# A VHH nanobody against a HIT domain-containing protein

Everything below is computed: the structures and the binding effects are predictions, and nothing has been measured.

Target, HIT domain-containing protein: MTTVFTRIINGELPGRFVYRDDEVVAFLTIEPLRYGHVLVVPVEEVDRWTDLSPALWARLNEVAQQVGVAVREAFGSARAGYIIAGFDVPHTHIHVFPTDRMSEYDFSRAMAMDATDPELMDDAANRIRAALGTDAEGRPQ

Starting nanobody: EVQLVESGGGLVQAGESLRLSCAASGSIASFAVVGWYRQPPGKQREGVAAIFGEDIIDYAESVKGRFAISKANAKNTVYLQMNSLRPEDTAVYYCKVEGMVHSYWGQGTQVTVSS

Computed backbone of the complex, before any changes:
Amino acid sequence: MTTVFTRIINGELPGRFVYRDDEVVAFLTIEPLRYGHVLVVPVEEVDRWTDLSPALWARLNEVAQQVGVAVREAFGSARAGYIIAGFDVPHTHIHVFPTDRMSEYDFSRAMAMDATDPELMDDAANRIRAALGTDAEGRPQ
Amino acid sequence: EVQLVESGGGLVQAGESLRLSCAASGSIASFAVVGWYRQPPGKQREGVAAIFGEDIIDYAESVKGRFAISKANAKNTVYLQMNSLRPEDTAVYYCKVEGMVHSYWGQGTQVTVSS
Repeated sequence: MTTVFTRIINGELPGRFVYRDDEVVAFLTIEPLRYGHVLVVPVEEVDRWTDLSPALWARLNEVAQQVGVAVREAFGSARAGYIIAGFDVPHTHIHVFPTDRMSEYDFSRAMAMDATDPELMDDAANRIRAALGTDAEGRPQ
Repeated sequence: EVQLVESGGGLVQAGESLRLSCAASGSIASFAVVGWYRQPPGKQREGVAAIFGEDIIDYAESVKGRFAISKANAKNTVYLQMNSLRPEDTAVYYCKVEGMVHSYWGQGTQVTVSS
């Protein structure tokens, strides 16, 4: 069965994309640690990041670094967090999020989807796109 | 945190039907995916059926046309109707609800199909 991320990439489910090219996408998680929490995801459906080709792994991290710079800029945070966990969706994804303290590295504290404010989610996406220089679909200009 | 409890498993003859239920302790409407997985004896757990959002449904090829997944958001319950059961459908069946960050599994219910 296809993953939920593949459904989002294919446009079958909605997503707030901040970056998009033929190999890598980045979109907001619907269960953020904080507003501005992005998932950086390869288009290719590979469960474990250790099974990615070296070229795709490199490409994925180039985008993750750009997203990290953008979330720090957009949110004025002390750091950008970087986590690969991979137990929830069997499709490689890097969590990149603005963060100011170690206690924010705790998925049990993530906001539930129905606890997020859609206007703040839209604002977060727009601020990250502006920092990345991408359009409303996440495509580079 | 959401707890999931499956019910409806049991021992049946080939060709018979079972309906599995998965009761959630909280809202299932807030999850991007609800689904059923199974683990056959001595094999890895495999996907059976999933609902993405409200209306996109996917089935494993081995169960297409025989199984039907549904959900009732008002009851926080996911169902699996299993028709024309075969001995190879013997497995522990697990309910899963999946967000992008949080996923929850049930404890599983045994389905045994004798020839």

Residues are numbered sequentially along each chain, not by an antibody scheme.

## The site

HIT proteins are named for a histidine triad motif. The modelled nanobody covers a largely greasy surface: Val4, Phe5 and Ile8 on a target helix, Phe27 and Leu39 on strands, and Leu13, Pro14 and Ile30 in loops. Charged target residues punctuate it: Arg7, Glu12, Glu31 and Asp88.

In the starting design, CDR2 places binder Phe52 against target Val4, Arg7 and Leu13, while binder Asp58 forms a salt bridge with Arg7. In CDR3, binder Met100 sits among Phe5, Phe27, Thr29, Ile30 and Leu39. The starting design is the first current lead.

## A32Y

In simulations of the complex, the A32Y mutant is predicted to bind about as favorably as the current lead, which stays in place. Ala32, in CDR1, only grazes target Val4 and Ile30. Tyr32 reaches Val4, Ile8, Leu13 and Ile30, and its side chain hydrogen-bonds to the backbone of Pro14. The larger aromatic suits a greasy patch, but the contacts don't explain why the added reach brings no predicted gain.

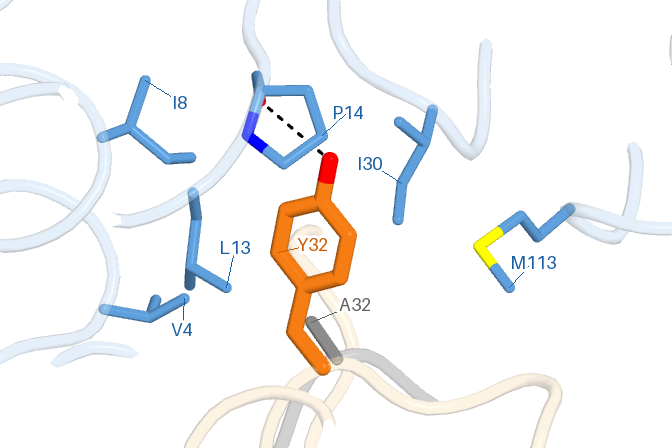
Close-up of A32Y, with the old side chain in gray, the new one in orange, and target residues including Val4, Ile8, Leu13 and Pro14 in blue. Each close-up shows one of several predicted models, with close polar atoms joined by dashes; the description keeps to bonds found in a majority of the models.

## G99L and H102R

What happens to predicted binding with G99L and H102R together is that it goes up, and the double mutant becomes the current lead. Both mutations are in CDR3. Gly99 has little contact with the target, whereas Leu99 lies against Glu31. His102 gives up its hydrogen bonds to the backbone of Phe107 and, through its own backbone, to Glu31; Arg102 forms a salt bridge with Glu31 instead. Pairing opposite charges probably helps, but the two mutations are not separated, so neither earns the credit alone.

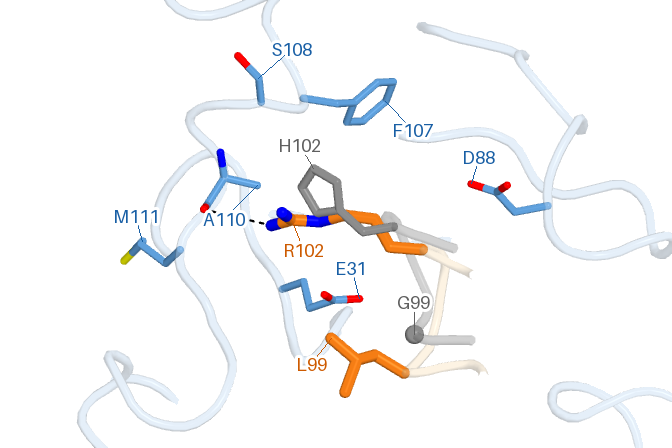
Close-up of G99L and H102R, with target residues including Glu31, Asp88 and Phe107.

## E98Q

In the modelled E98Q mutant, recognition of the target is better, and this mutant becomes the current lead. Glu98, in CDR3, lies at the edge of target Val4 and Val89. Gln98 stays there, with light contact to Asp88 as well, while binder Ser103 loses a hydrogen bond to Asp88. The likely benefit is electrostatic: a neutral side chain replaces a negative one near an acidic target residue.

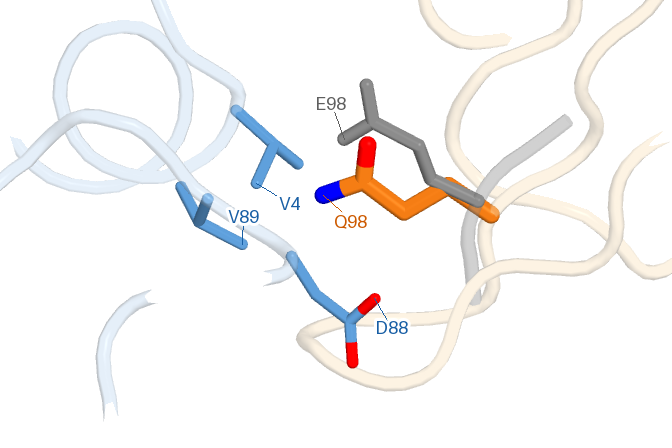
Close-up of E98Q, with target residues Val4, Asp88 and Val89.

## V101I

In simulations, the V101I mutant is predicted to bind about as favorably as the current lead, which is kept. Val101, in CDR3, rests on target Phe5 and Leu39. Ile101 keeps both contacts and adds Val89. The two side chains are similarly greasy, which probably explains why the exchange is close to neutral.

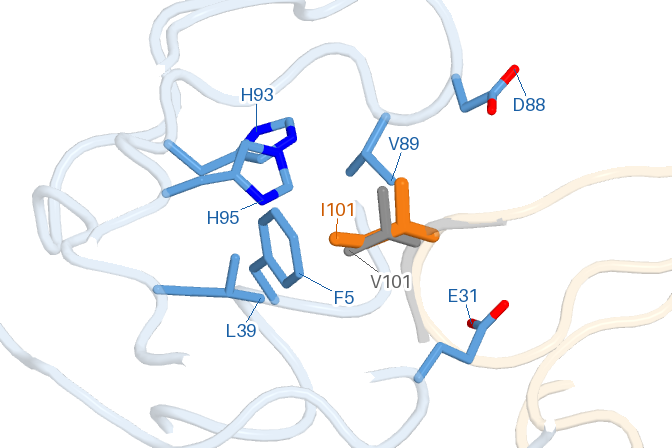
Close-up of V101I, with target residues including Phe5, Leu39 and Val89.

## F52I

What happens to predicted binding with F52I is that it drops sharply, so the current lead stays. Phe52, in CDR2, covers target Thr3, Val4, Arg7 and Leu13. Ile52 holds on to Arg7 and Leu13 only. Nearby, binder Ile56 loses Arg7, and Asp58 loses its hydrogen bond to the backbone of Thr2. A smaller side chain without an aromatic ring probably leaves this patch poorly covered.

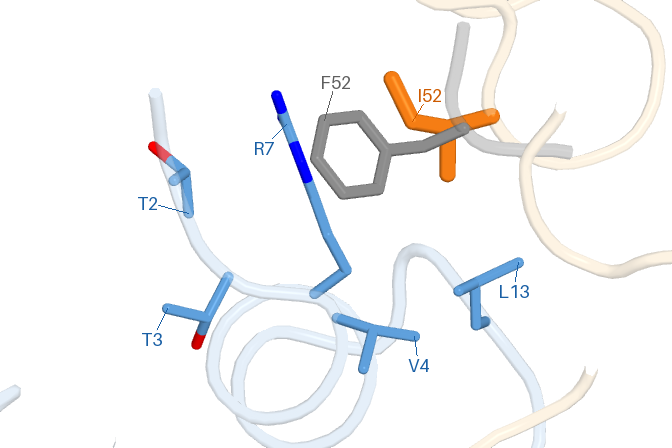
Close-up of F52I, with target residues including Thr3, Val4, Arg7 and Leu13.

## F52W

In the modelled F52W mutant, recognition of the target is much poorer, and the current lead is unchanged. Trp52 keeps the aromatic character and the contacts with target Thr3, Val4 and Arg7, and gains Thr2, but loses Leu13. Binder Asp58 also loses its contact with Met1 and its hydrogen bond to the backbone of Thr2. The larger ring system probably fits less well here.

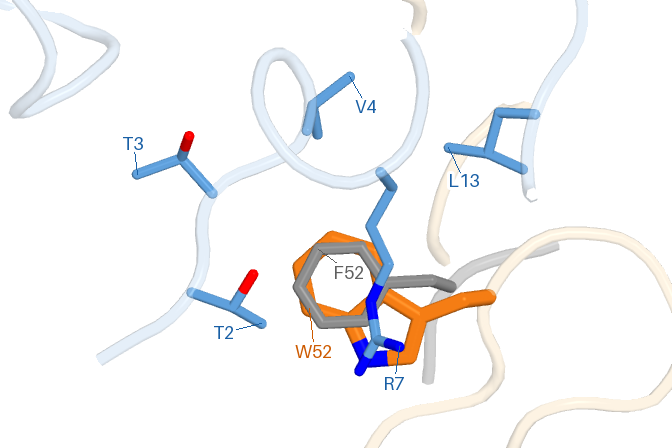
Close-up of F52W, with target residues including Thr2, Val4, Arg7 and Leu13.

## S30W and M100L

In simulations, the mutant carrying S30W and M100L is predicted to bind far less favorably than the current lead, which remains. In the lead, Ser30 of CDR1 only brushes target Met113, while Met100 of CDR3 sits among Ile8, Phe27, Thr29, Ile30 and Leu39. The model does not place either new side chain reliably, so there are no trustworthy new contacts to compare. The loss can't be assigned to one mutation or the other.

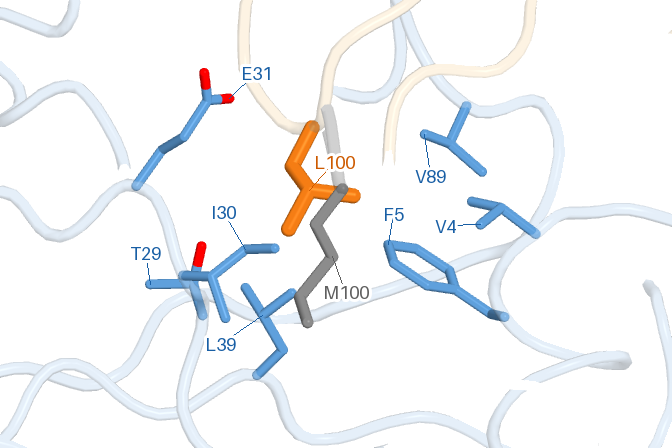
Close-up of M100L, with target residues including Phe5, Thr29, Ile30 and Leu39.

## L99F

What happens to predicted binding with L99F is that it stays about level, and the current lead is retained. Leu99 lies against target Glu31 and Met113. Phe99 keeps Glu31 but loses Met113, while the backbones of binder Met100 and Arg102 gain hydrogen bonds to Glu31. One greasy side chain replaces another, and the gains and losses plausibly cancel.

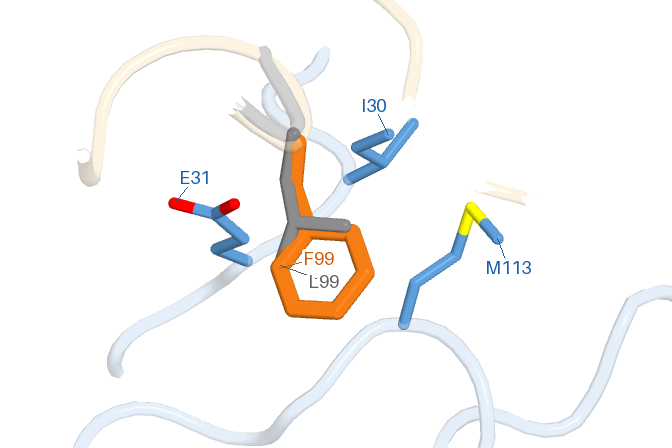
Close-up of L99F, with target residues Ile30, Glu31 and Met113.

## V33I

In the modelled V33I mutant, recognition of the target is poorer, so the current lead stands. Val33, in CDR1, rests on target Val4, and Ile33 does the same. The backbone of binder Met100 even gains a hydrogen bond to Glu31. The contacts therefore don't account for the loss; the added bulk may be hard to accommodate, but that is only a guess.

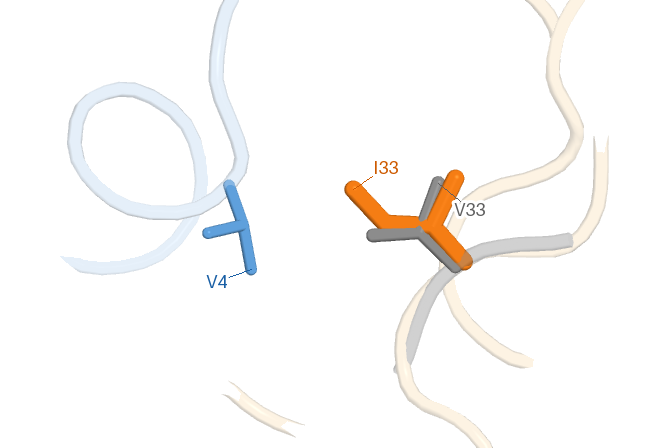
Close-up of V33I, with target residue Val4.

## Y59R

In simulations, the Y59R mutant is predicted to bind far less favorably than the current lead, which is kept. Tyr59, in CDR2, has only a light contact with target Met1, and Arg59 has no reliable modelled position. The contacts can't explain so large a loss. Replacing an aromatic side chain with a charged one may disturb this part of the nanobody.

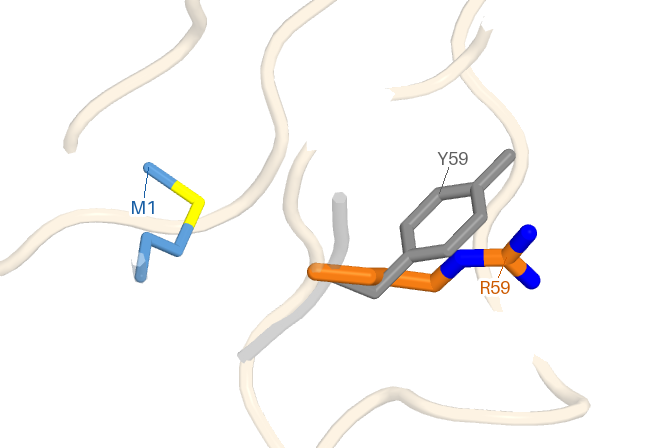
Close-up of Y59R, with the mutant laid onto the earlier design's pose and target residue Met1 shown.

## A32W and V101W

What happens to predicted binding with A32W and V101W together is that it barely moves, and the current lead stays. Trp32 contacts target Ile8, Leu13, Pro14 and Ile30, where Ala32 has little contact. Trp101 keeps Phe5 and Leu39, adds Asp88, His95 and Phe107, and hydrogen-bonds with Thr29. More contact does not bring a predicted gain, perhaps because fitting two bulky side chains has a cost. The pair does not show what each does alone.

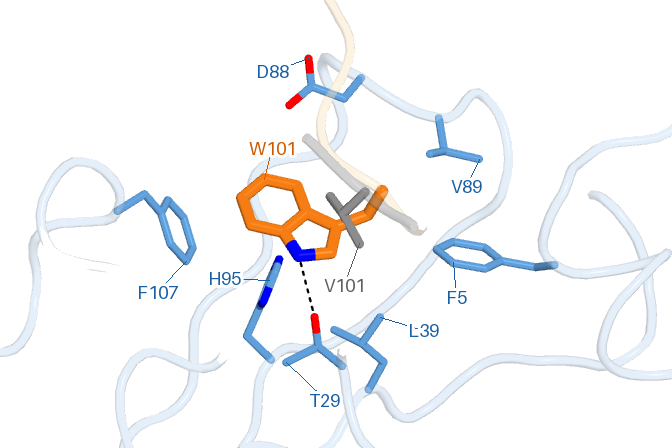
Close-up of V101W, with target residues including Phe5, Thr29, Asp88 and Phe107.

## S30R

In the modelled S30R mutant, recognition of the target is essentially intact, with no change of lead. Ser30 barely meets target Met113; Arg30 lies firmly against it. Met113 carries no charge to pair with arginine, which may be why the fuller contact adds little.

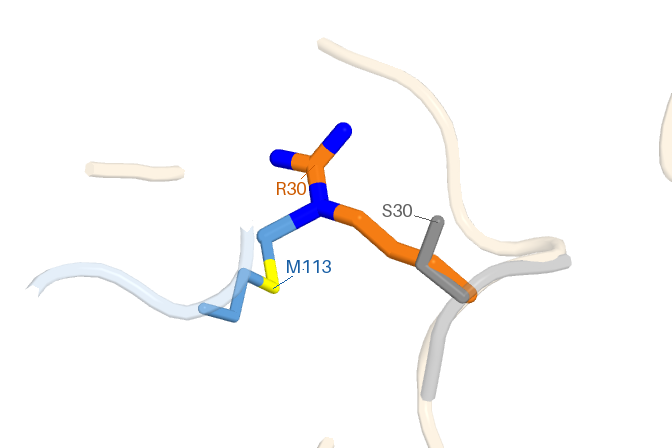
Close-up of S30R, with target residue Met113.

## A50I and G53N

In simulations, the mutant with A50I and G53N is predicted to bind less favorably than the current lead, which remains. Both positions are in CDR2. Ile50 keeps Ala50's contact with target Met1, and Asn53 gains contact with Leu13, but binder Ile56 loses Arg7. Polar asparagine is a poor match for greasy Leu13, which may contribute, though the mutations are not tested separately.

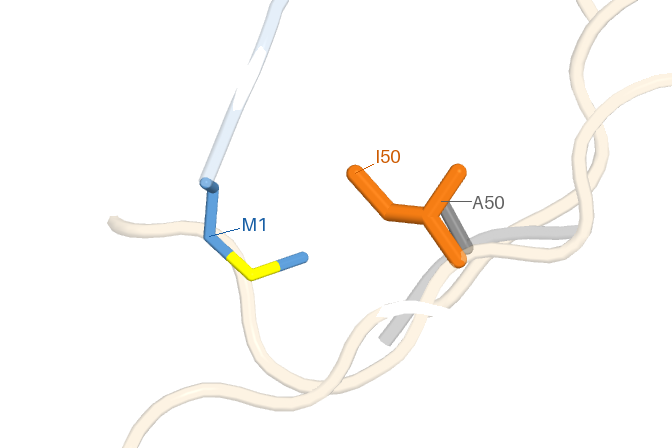
Close-up of A50I, with target residue Met1.

## A32Y on the current lead

What happens to predicted binding with A32Y on this background is that it goes up, and the mutant becomes the current lead. Tyr32 contacts target Val4, Ile8, Leu13, Pro14 and Ile30, and its side chain hydrogen-bonds to the backbone of Pro14. Binder Phe52 loses Thr3 and Ile56 loses Arg7. A large aromatic that can also hydrogen-bond suits this patch. The same mutation is roughly neutral on the starting design, so its effect seems to depend on the surrounding CDR3 changes, in a way the contacts don't reveal.

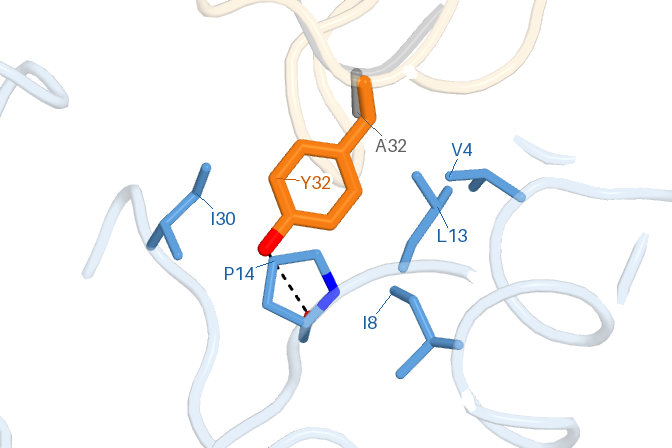
Close-up of A32Y on the later background, with target residues Val4, Ile8, Leu13, Pro14 and Ile30.

## Y59F

In the modelled Y59F mutant, recognition of the target is about as good as in the current lead, which is kept. Tyr59 has no steady target contact here, and Phe59 only skims Met1. The mutation removes a hydroxyl but keeps the aromatic ring, so the hydroxyl probably matters little.

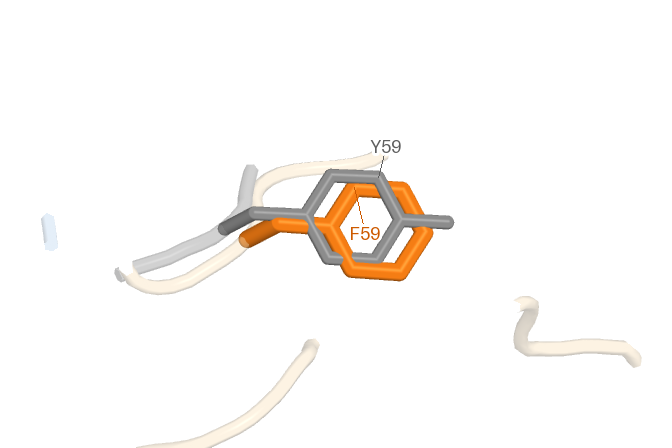
Close-up of Y59F, where no target residue is close enough to be drawn.

## The best design

The overall best is the starting nanobody with A32Y, E98Q, G99L and H102R. It is predicted to bind far better than the start.

Best design: EVQLVESGGGLVQAGESLRLSCAASGSIASFYVVGWYRQPPGKQREGVAAIFGEDIIDYAESVKGRFAISKANAKNTVYLQMNSLRPEDTAVYYCKVQLMVRSYWGQGTQVTVSS

Its modelled interface is confident. One caution is that the salt bridge between Arg102 and target Glu31, seen when H102R first appears, is not among the main contacts of this final model.

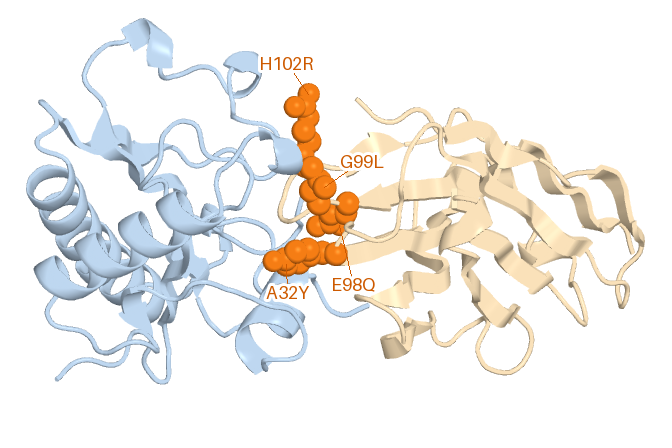
The whole final complex, with the target in pale blue, the binder in pale orange, and the side chains that differ from the start as orange spheres.

## What this target wants from a binder

The predictions favor phenylalanine at binder position 52, against target Arg7 and Leu13: both a smaller aliphatic and a larger aromatic carry a large predicted cost. At position 32, tyrosine is favored on the improved background, facing the greasy patch from Val4 to Ile30. Position 33 favors valine over isoleucine.

In CDR3, a neutral glutamine is favored over glutamate at position 98, close to Asp88. Position 99 accepts leucine or phenylalanine beside Glu31. Arginine at 102 is a reasonable choice near that acid, but its benefit is never separated from that of Leu99. Position 101 tolerates isoleucine, and tryptophan in the one pairing tried. Met100 sits in greasy surroundings and is best kept, although its only replacement comes together with S30W.

Asp58 is also worth keeping for its salt bridge with Arg7, though no mutation tests it. Position 59 favors an aromatic side chain and disfavors arginine, while position 30 tolerates arginine. The things to avoid are resizing Phe52, placing negative charge near Asp88, changing Ala50 and Gly53 together, and assuming that more contact means stronger predicted binding.